# Mutating a nanobody against a Knr4/Smi1-like protein

The target was a Knr4/Smi1-like domain-containing protein from Actinosynnema.

Target sequence: MLEPELIAALERAVARYGRGTPVPARRLRDAGARLGIVVDPDYAHFAELFGACFVGVPVHAFGGSPLLEDVDVVALTLRFRDDGWPGVGNALVFGVDPAGNPLFLDLAGRVCTADHDLGGGVRVLAEGFAAFLARHAHD

Starting nanobody, numbered sequentially along its chain: EVQLVESGGGLVQAGGSLRLSCVASGITKPRKYLAWYRQPPGNERDWVATIMSIFPYYADSVKGRFTVSRDNAKNTLYLQMNSLEPEDTATYYCWDLLRFIWGQGTLVTVSS

Computed backbone of the complex, before any changes:
């Protein structure tokens, strides 16, 4: 669950960049079932509060927001899996970096990226979703 | 259905400028995550620049020389290329980051 101090920073970000549509918990559980995973609790809490939005970094879920296209996070994840990206088979892809590499949550709740062109290396960007958001949500 | 069509390529002398365009068609809403890639002759495709919503990002090799921008009313992505060098010679492609859709490319040749 996200800490109150982080939630306050995220509220400032969405006031600046635009808020998404809160996602019902049942829809997030259904997304997990469709992907064969348990959705990360901090990601789920974010999506329930803010929906899909930009908070210093793009975070997709369901629906759009002023800065994010309307993207189905299940479809996005399956697209990366079908394209053969490493590490995404048991993961949820919530975004992309500027070069089109996936930003994803693994089974341990770590935020990772992968580089398809360099033989499939997976890099850990943060030990948790909350830590990842805290790096990007500063004013 | 969705198509990306690049234009504006050509032959230019070193130090010159070109402006590339990528028009998106078959869409109901503007594309917000669009990138430029390039493939030099006989080499692999390289990332050049991306616009994510309102934020531009650049590869180190082009930063300060290239500018990516978007006109939402025209569903068009632009790449303004200044101070061109022979190493910039490539086929330039438009890419939809979220849907994995490529354009067909436009050739840029920079002569010394």
């Amino acid at each position: 669950m996200l800490e109150p101090e982080l939630i306050a920073a995220l509220e400032r970000a969405v006031a600046r960049y635009g808020r998404g549509t809160p996602v019902p918990a049942r829809r997030l559980r259904d997304a997990g079932a469709r992907l064969g995973i348990v959705v990360d609790p901090d990601y789920a809490h974010f999506a329930e509060l803010f929906g899909a939005c930009f908070v210093g970094v793009p975070v997709h879920a369901f629906g759009g927001s002023p800065l994010l296209e309307d993207v189905d996070v299940v479809a996005l994840t399956l697209r990366f899996r079908d394209d053969g990206w490493p590490g995404v088979g048991n993961a949820l892809v919530f975004g992309v970096d500027p070069a089109g590499n996936p930003l994803f949550l693994d089974l341990a709740g770590r935020v990772c990226t992968a580089d398809h062109d360099l033989g499939g290396g997976v890099r850990v960007l943060a030990e948790g979703f909350a830590a990842f958001l805290a790096r990007h949500a500063h004013d | 259905e969705v198509q990306l069509v690049e234009s504006g390529g050509g032959l230019v002398q070193a130090g010159g400028s070109l402006r590339l365009s990528c028009v998106a068609s078959g869409i109901t809403k503007p594309r917000k995550y669009l990138a430029w890639y390039r493939q030099p002759p006989g080499n692999e495709r390289d990332w050049v620049a991306t616009i994510m919503s309102i934020f531009p990002y650049y590869a180190d090799s082009v930063k300060g020389r290239f500018t990516v921008s978007r006109d939402n009313a025209k569903n068009t992505l632009y790449l303004q290329m200044n101070s061109l060098e022979p190493e910039d010679t490539a086929t330039y492609y438009c890419w939809d980051l979220l849907r994995f859709i490529w354009g067909q490319g436009t050739l840029v040749t920079v002569s010394s």

All structures and effects on binding were computed, not measured.

## 1. P30I, T50S and F100V

In the starting nanobody, which served as the template, CDR1 Pro30 grazed target Glu69. CDR2 Thr50 lay against target Pro98 and hydrogen-bonded to its backbone, while CDR3 Phe100 rested on target Arg79, Phe80 and Asp83.

Predicted binding was essentially unchanged, and the template was kept. Ser50 preserved both Pro98 interactions, suggesting that a small hydroxyl side chain sufficed. Ile30 remained peripheral, and Val100 only brushed Arg79, so an aromatic ring at position 100 seemed dispensable.

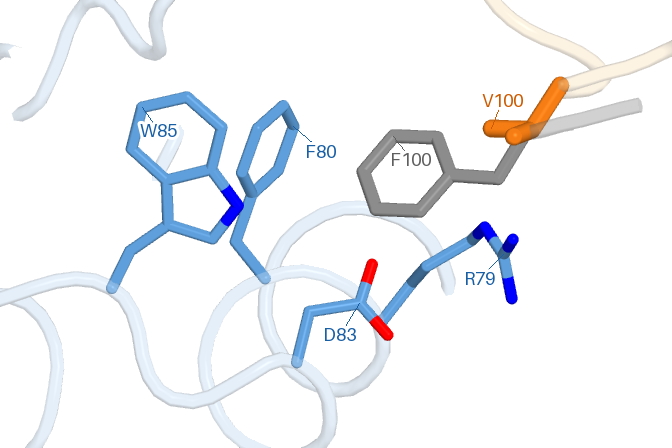
F100V is shown with the old side chain in gray, the new one in orange, and target Arg79, Phe80 and Asp83 in blue. Each close-up shows one of several predicted models, with close polar atoms joined by dashes; a bond that most other predictions lack is treated as absent in the text.

## 2. Y57I, L97F and L98F

CDR2 Tyr57 leaned on target Pro98. In CDR3, Leu97 touched target Val96, Pro98 and Gly100, while Leu98 met target Glu69 and Val96 and hydrogen-bonded through its backbone to target Arg79.

These mutations were predicted to diminish binding sharply. The mutant could not be placed reliably on the target, leaving no contacts to interpret. Two added rings may have crowded CDR3, although losing Tyr57 could also have mattered.

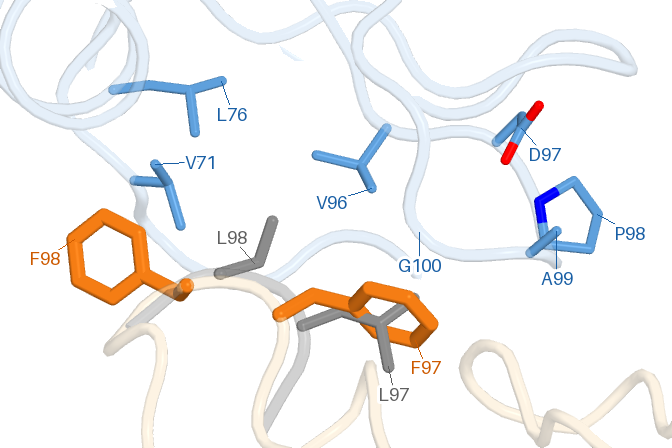
L97F and L98F appear with target Val71, Leu76, Val96 and Pro98.

## 3. Y33F and L97Y

CDR1 Tyr33 contacted target His60, Leu68 and Val96, hydrogen-bonding to His60 and, through its backbone, to target Glu69. CDR3 Leu97 lay along target Val96, Pro98 and Gly100.

The pair was computed to be unfavorable and was dropped. Phe33 touched target Pro58 and Leu68 without the His60 bond, and Tyr97 no longer met Pro98. Binder Arg31 also lost its salt bridge to Glu69. The larger residue at 97 may have fitted poorly, but neither mutation was tested alone.

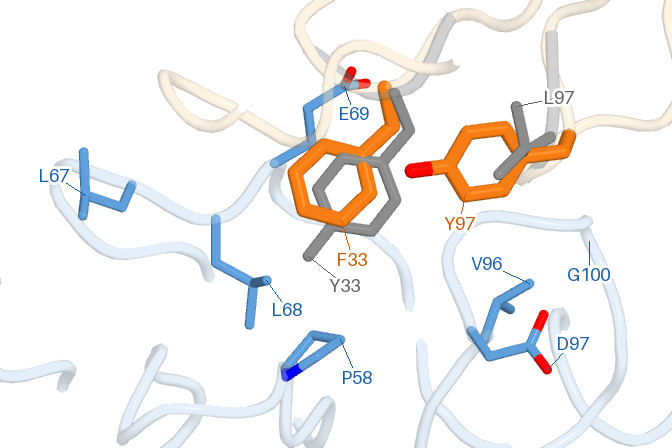
Y33F and L97Y are drawn with target Pro58, Leu68, Val96 and Gly100.

## 4. Y33N and L98I

Binder Tyr33 spanned target His60, Leu68 and Val96, while binder Leu98 touched target Glu69 and Val96 and made a backbone hydrogen bond to target Arg79.

Replacing both was predicted to diminish binding, so the template stood. Asn33 made only glancing contact with Glu69. Ile98 met target Val71 and Val96 but lacked the Arg79 bond. Asparagine was probably too short and polar to cover the surface beneath the ring.

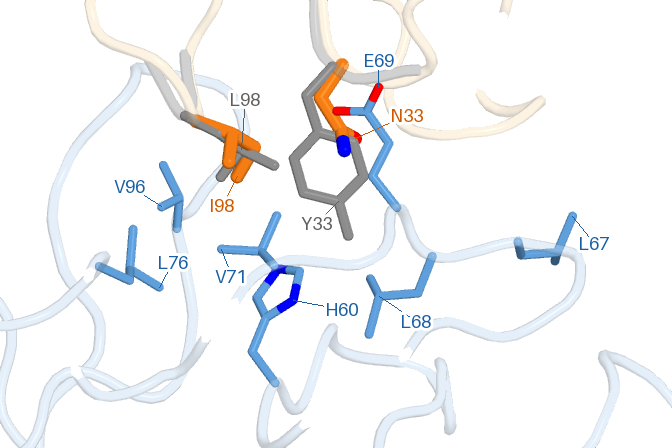
Y33N and L98I are shown with target His60, Leu68, Glu69, Val71 and Val96.

## 5. T50N, Y57F and F100V

CDR2 Thr50 and Tyr57 both pressed on target Pro98, with Thr50 also hydrogen-bonding to its backbone. CDR3 Phe100 covered target Arg79, Phe80 and Asp83.

This combination was computed to be strongly unfavorable and yielded no dependable complex. Because F100V had been tolerated in mutant 1, the CDR2 mutations were the likelier cause. An amide at position 50 may not have reproduced the geometry of a hydroxyl.

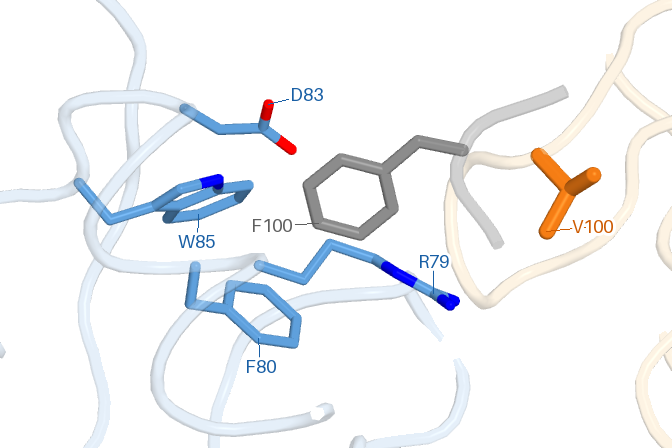
F100V appears beside target Arg79, Phe80, Asp83 and Trp85.

## 6. K32L and F100N

CDR1 Lys32 hydrogen-bonded to the backbone of target Pro66 and engaged target Glu69 through packing and its own backbone. CDR3 Phe100 sat against target Arg79, Phe80 and Asp83.

Together, the mutations were predicted to boost binding, and this mutant became the template. Leu32 gave up the Pro66 bond but retained Glu69 and settled against target Leu67. Asn100 kept Arg79 and hydrogen-bonded to Asp83. Elsewhere, binder Tyr33 and Met52 reached target Pro58 and binder Trp95 reached target Gly100, though the Arg31 salt bridge was among the contacts lost.

Leucine plausibly suited the nonpolar Leu67, and asparagine the charged helix surface around Asp83. Either could have supplied the gain.

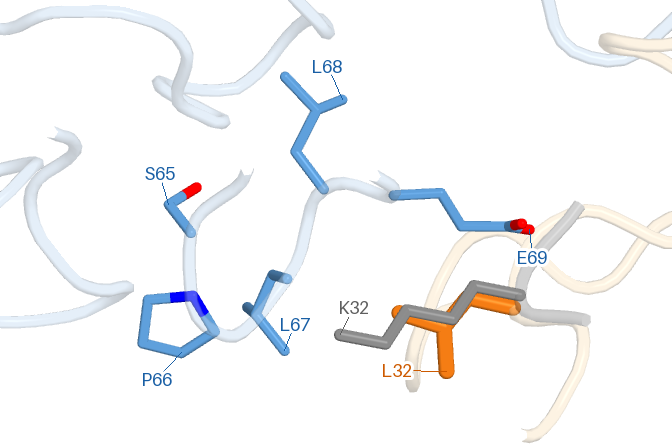
K32L is shown with target Pro66, Leu67, Leu68 and Glu69.

## 7. T50M and W95N

In the new template, CDR2 Thr50 still bonded to the backbone of target Pro98, and CDR3 Trp95 lay on target Gly100.

Binding was predicted to diminish greatly, and no trustworthy binding mode emerged. Methionine added bulk and removed the hydroxyl shared by threonine and serine, while asparagine offered far less surface than tryptophan. Both could have loosened the hold on this part of the target.

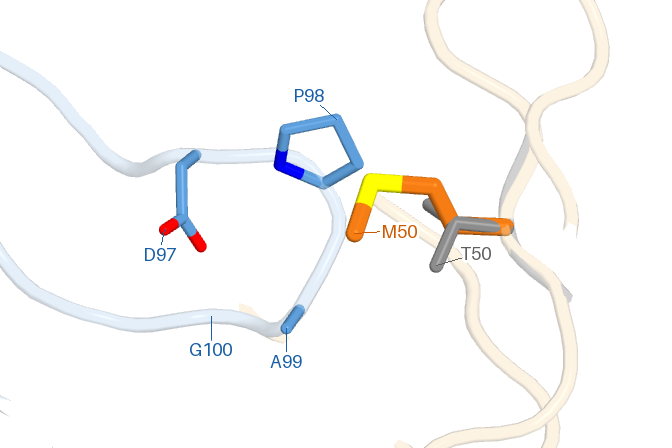
T50M, laid onto the earlier design's pose, appears with target Asp97, Pro98, Ala99 and Gly100.

## 8. W95N, L97Q and L98F

All three sites lay in CDR3. Trp95 touched target Gly100, Leu97 touched target Val96 and Gly100 with a backbone bond to Arg79, and Leu98 nestled among target His60, Glu69, Val71 and Val96.

The mutant was computed to be highly unfavorable and was discarded. Asn95 had no stable partner, and both Gln97 and Phe98 lost Val96. Binder residues 32, 33 and 53 also lost hydrogen bonds to target Leu67 or Glu69. Gln97 gained a bond to the backbone of target Pro98, but this apparently could not offset the wider disruption.

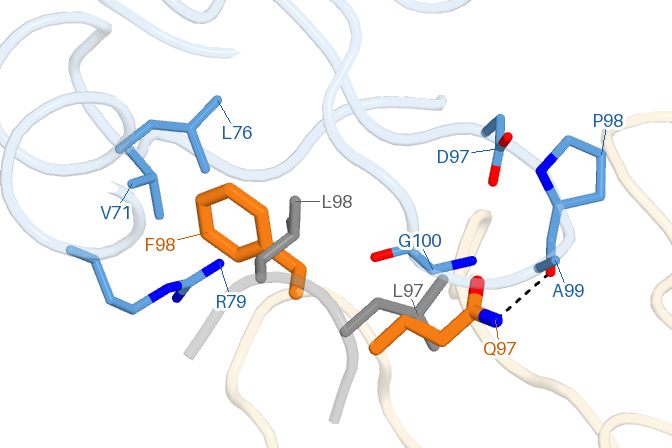
L97Q and L98F are drawn with target Val71, Leu76, Arg79 and Pro98.

## 9. R31L, Y33F and I54D

CDR1 Arg31 now only skimmed target Glu69. Binder Tyr33 covered target Pro58, Leu68 and Val96, bonding to the backbone of target Leu67 and through its own backbone to Glu69. CDR2 Ile54 rested on Leu67.

The trio was computed to be favorable and joined K32L and F100N in the template. Phe33 kept the ring contacts and the Glu69 bond, suggesting that the ring mattered more than its hydroxyl. Leu31 and Asp54 hardly reached the target. With no contacts added, the interface did not explain the gain, though the result made L97Y the likelier liability in mutant 3.

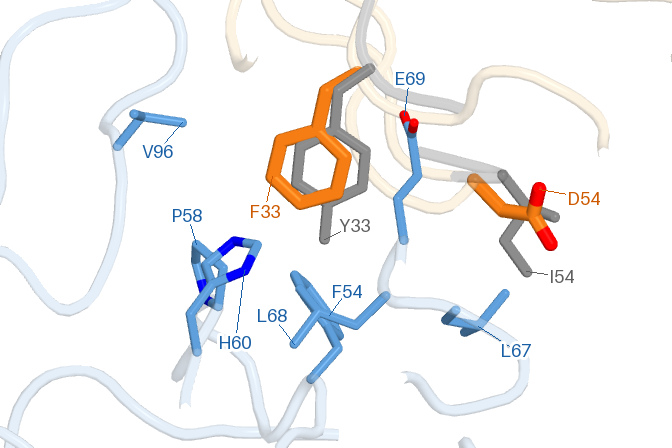
Y33F and I54D appear with target Pro58, Leu67, Leu68 and Val96.

## 10. F55W and N100D

CDR2 Phe55 lay against target Tyr17 and Phe54. CDR3 Asn100 touched target Arg79 and hydrogen-bonded to target Asp83.

These changes were predicted to diminish binding severely and were not kept. Trp55 retained both aromatic partners, whereas Asp100 placed a negative charge beside Asp83 and lost the hydrogen bond. Binder Asp96 also came close to target Glu69. Charge repulsion was a likely cause, although a cost from the larger tryptophan could not be excluded.

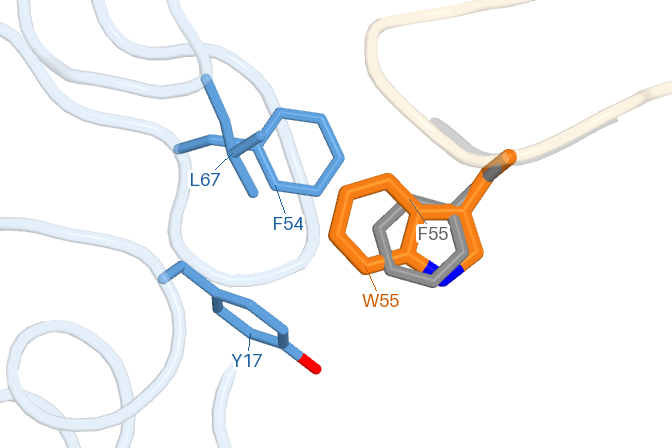
F55W is shown with target Tyr17, Phe54 and Leu67.

## 11. M52I and W95H

CDR2 Met52 stretched across target Pro58, Asp97 and Pro98, while CDR3 Trp95 covered target Gly100.

The computed effect was very unfavorable, leaving the template in place. Ile52 touched target Phe54 and Pro98 but missed Pro58 and Asp97. His95 found no lasting contact, and binder Leu97 also lost Gly100. Both replacements probably lacked the reach of the original side chains.

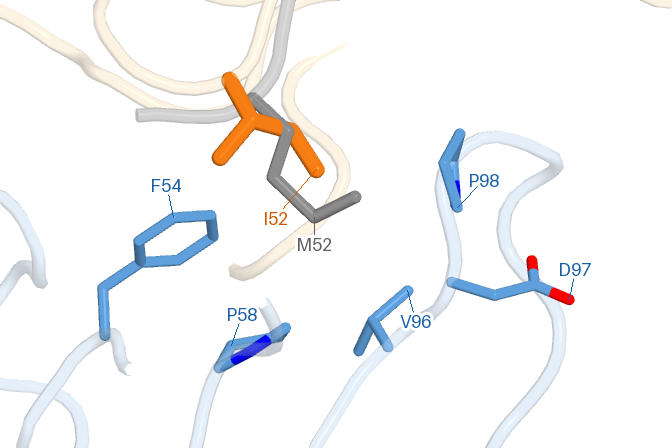
M52I appears with target Phe54, Pro58, Asp97 and Pro98.

## 12. S53M, Y57F and L97Y

In CDR2, Ser53 touched target Phe54 and Leu67 and hydrogen-bonded to the Leu67 backbone, while Tyr57 met target Pro98. CDR3 Leu97 contacted target Val96, Gly100 and, through its backbone, Arg79.

The set was predicted to diminish binding and was not carried forward. The nanobody shifted on the target: Met53 lacked the Leu67 bond, and binder Leu32 lost target Leu68 and Glu69. Phe57 kept Pro98, and Tyr97 gained a hydrogen bond to target His60. Accommodating the larger side chains may have cost more than their new contacts returned.

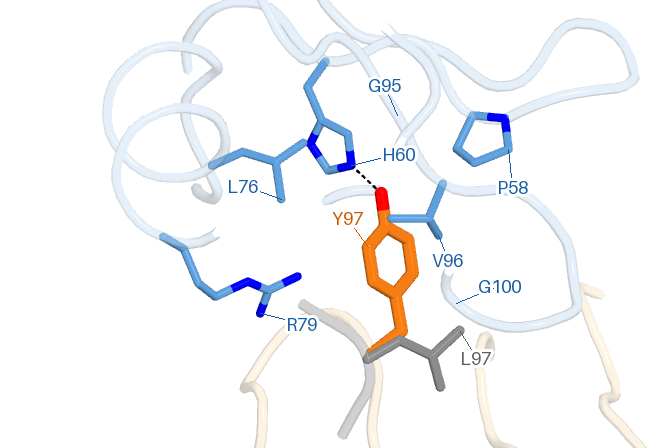
L97Y is drawn with target Pro58, His60, Arg79 and Val96.

## 13. L32E, F33L and L98I

In CDR1, Leu32 lay along target Leu67, Leu68 and Glu69, and Phe33 covered target Pro58, Leu68 and Val96. CDR3 Leu98 sat among target His60, Glu69, Val71 and Val96.

Predicted binding diminished steeply, and the modelled complex was too uncertain to read. Glu32 may have been repelled by Glu69, while Leu33 lacked the ring's broad surface. L98I had also appeared in the unfavorable mutant 4, but its share remained unknown.

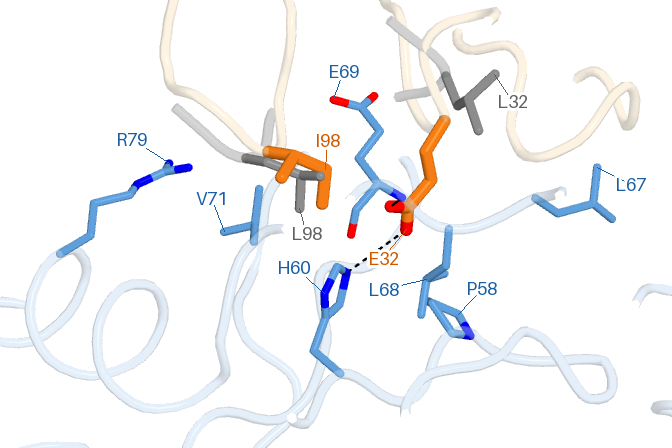
L32E and L98I are shown with target His60, Leu67, Glu69 and Val71.

## 14. F55I and R99L

CDR2 Phe55 contacted target Tyr17 and Phe54, and CDR3 Arg99 formed a salt bridge with target Glu69.

This pair was computed to be unfavorable, so the template remained. Ile55 kept only Phe54, and Leu99 merely brushed target Arg79. Binder Phe33 and Asn100 lost their hydrogen bonds, and binder Asp96 approached Glu69. Removing arginine probably left these acids less well compensated, while isoleucine covered less of the aromatic patch.

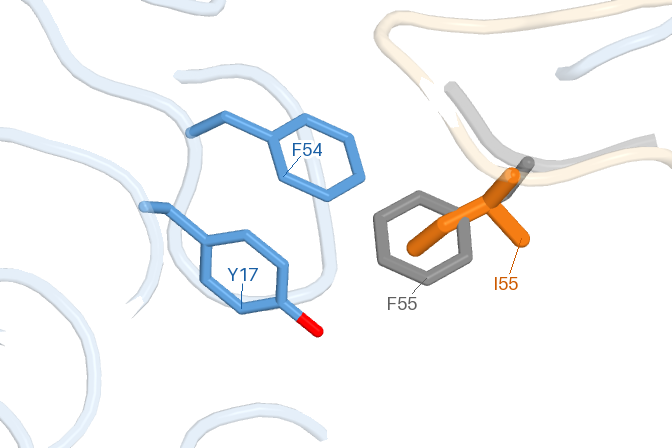
F55I appears beside target Tyr17 and Phe54.

## 15. P30S and R99K

CDR1 Pro30 lay at the fringe of target Glu69, the salt-bridge partner of CDR3 Arg99.

The mutations were predicted to diminish binding and were dropped. Ser30 stayed peripheral and Lys99 kept the salt bridge, so their own contacts did not explain the decline. Binder Asp96 again approached Glu69, hinting that lysine shielded these acids less well than arginine. Losing proline might also have loosened CDR1.

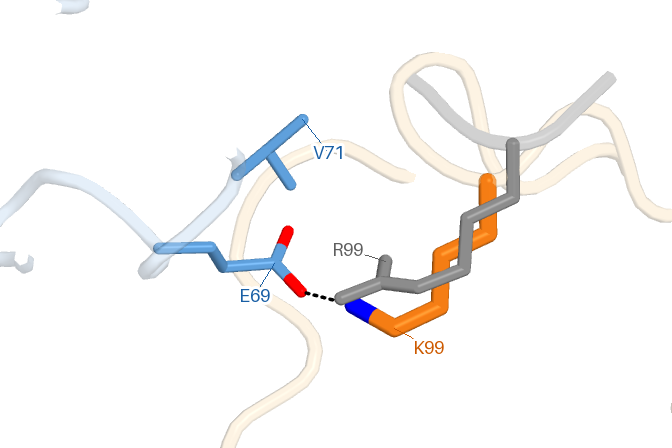
R99K is shown with target Glu69 and Val71.

## The resulting design and the target's preferences

Mutant 9 had the best predicted binding, carrying R31L, K32L, Y33F, I54D and F100N relative to the start, and its interface was modelled with confidence.

Final sequence: EVQLVESGGGLVQAGGSLRLSCVASGITKPLLFLAWYRQPPGNERDWVATIMSDFPYYADSVKGRFTVSRDNAKNTLYLQMNSLEPEDTATYYCWDLLRNIWGQGTLVTVSS

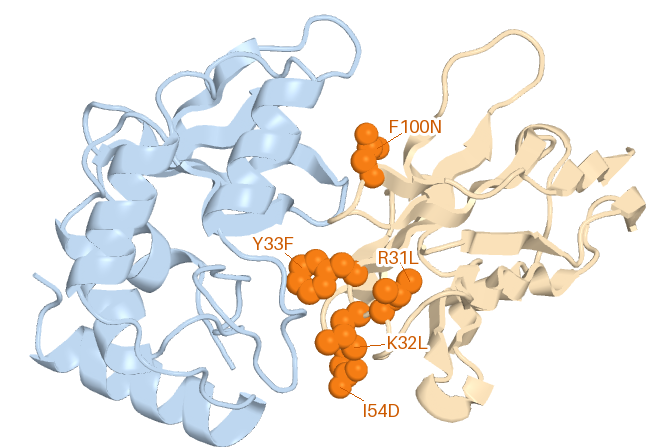
The whole final complex shows the target in pale blue, the binder in pale orange, and side chains differing from the start as orange spheres.

The predictions favored a binder that enclosed target Pro98 and its neighbors with framework Tyr37 and Trp47, a small hydroxyl residue at 50, a long methionine at 52, and aromatic rings at 57 and 95. Along target Leu67 to Glu69, they favored leucine at binder position 32, a ring at 33, a hydrogen-bonding serine at 53, and arginine at 99 for the salt bridge. Binder Phe55 suited target Tyr17 and Phe54, binder Leu97 and Leu98 suited the surface around target Val96, and a neutral amide at 100 suited target Asp83.

Because mutations came in groups, these preferences were inferred. The predictions favored avoiding acids at binder positions 32 and 100, which faced target carboxylates, larger residues at 50 and 53, aromatic rings at 97 and 98, and small replacements for the rings at 33 and 95.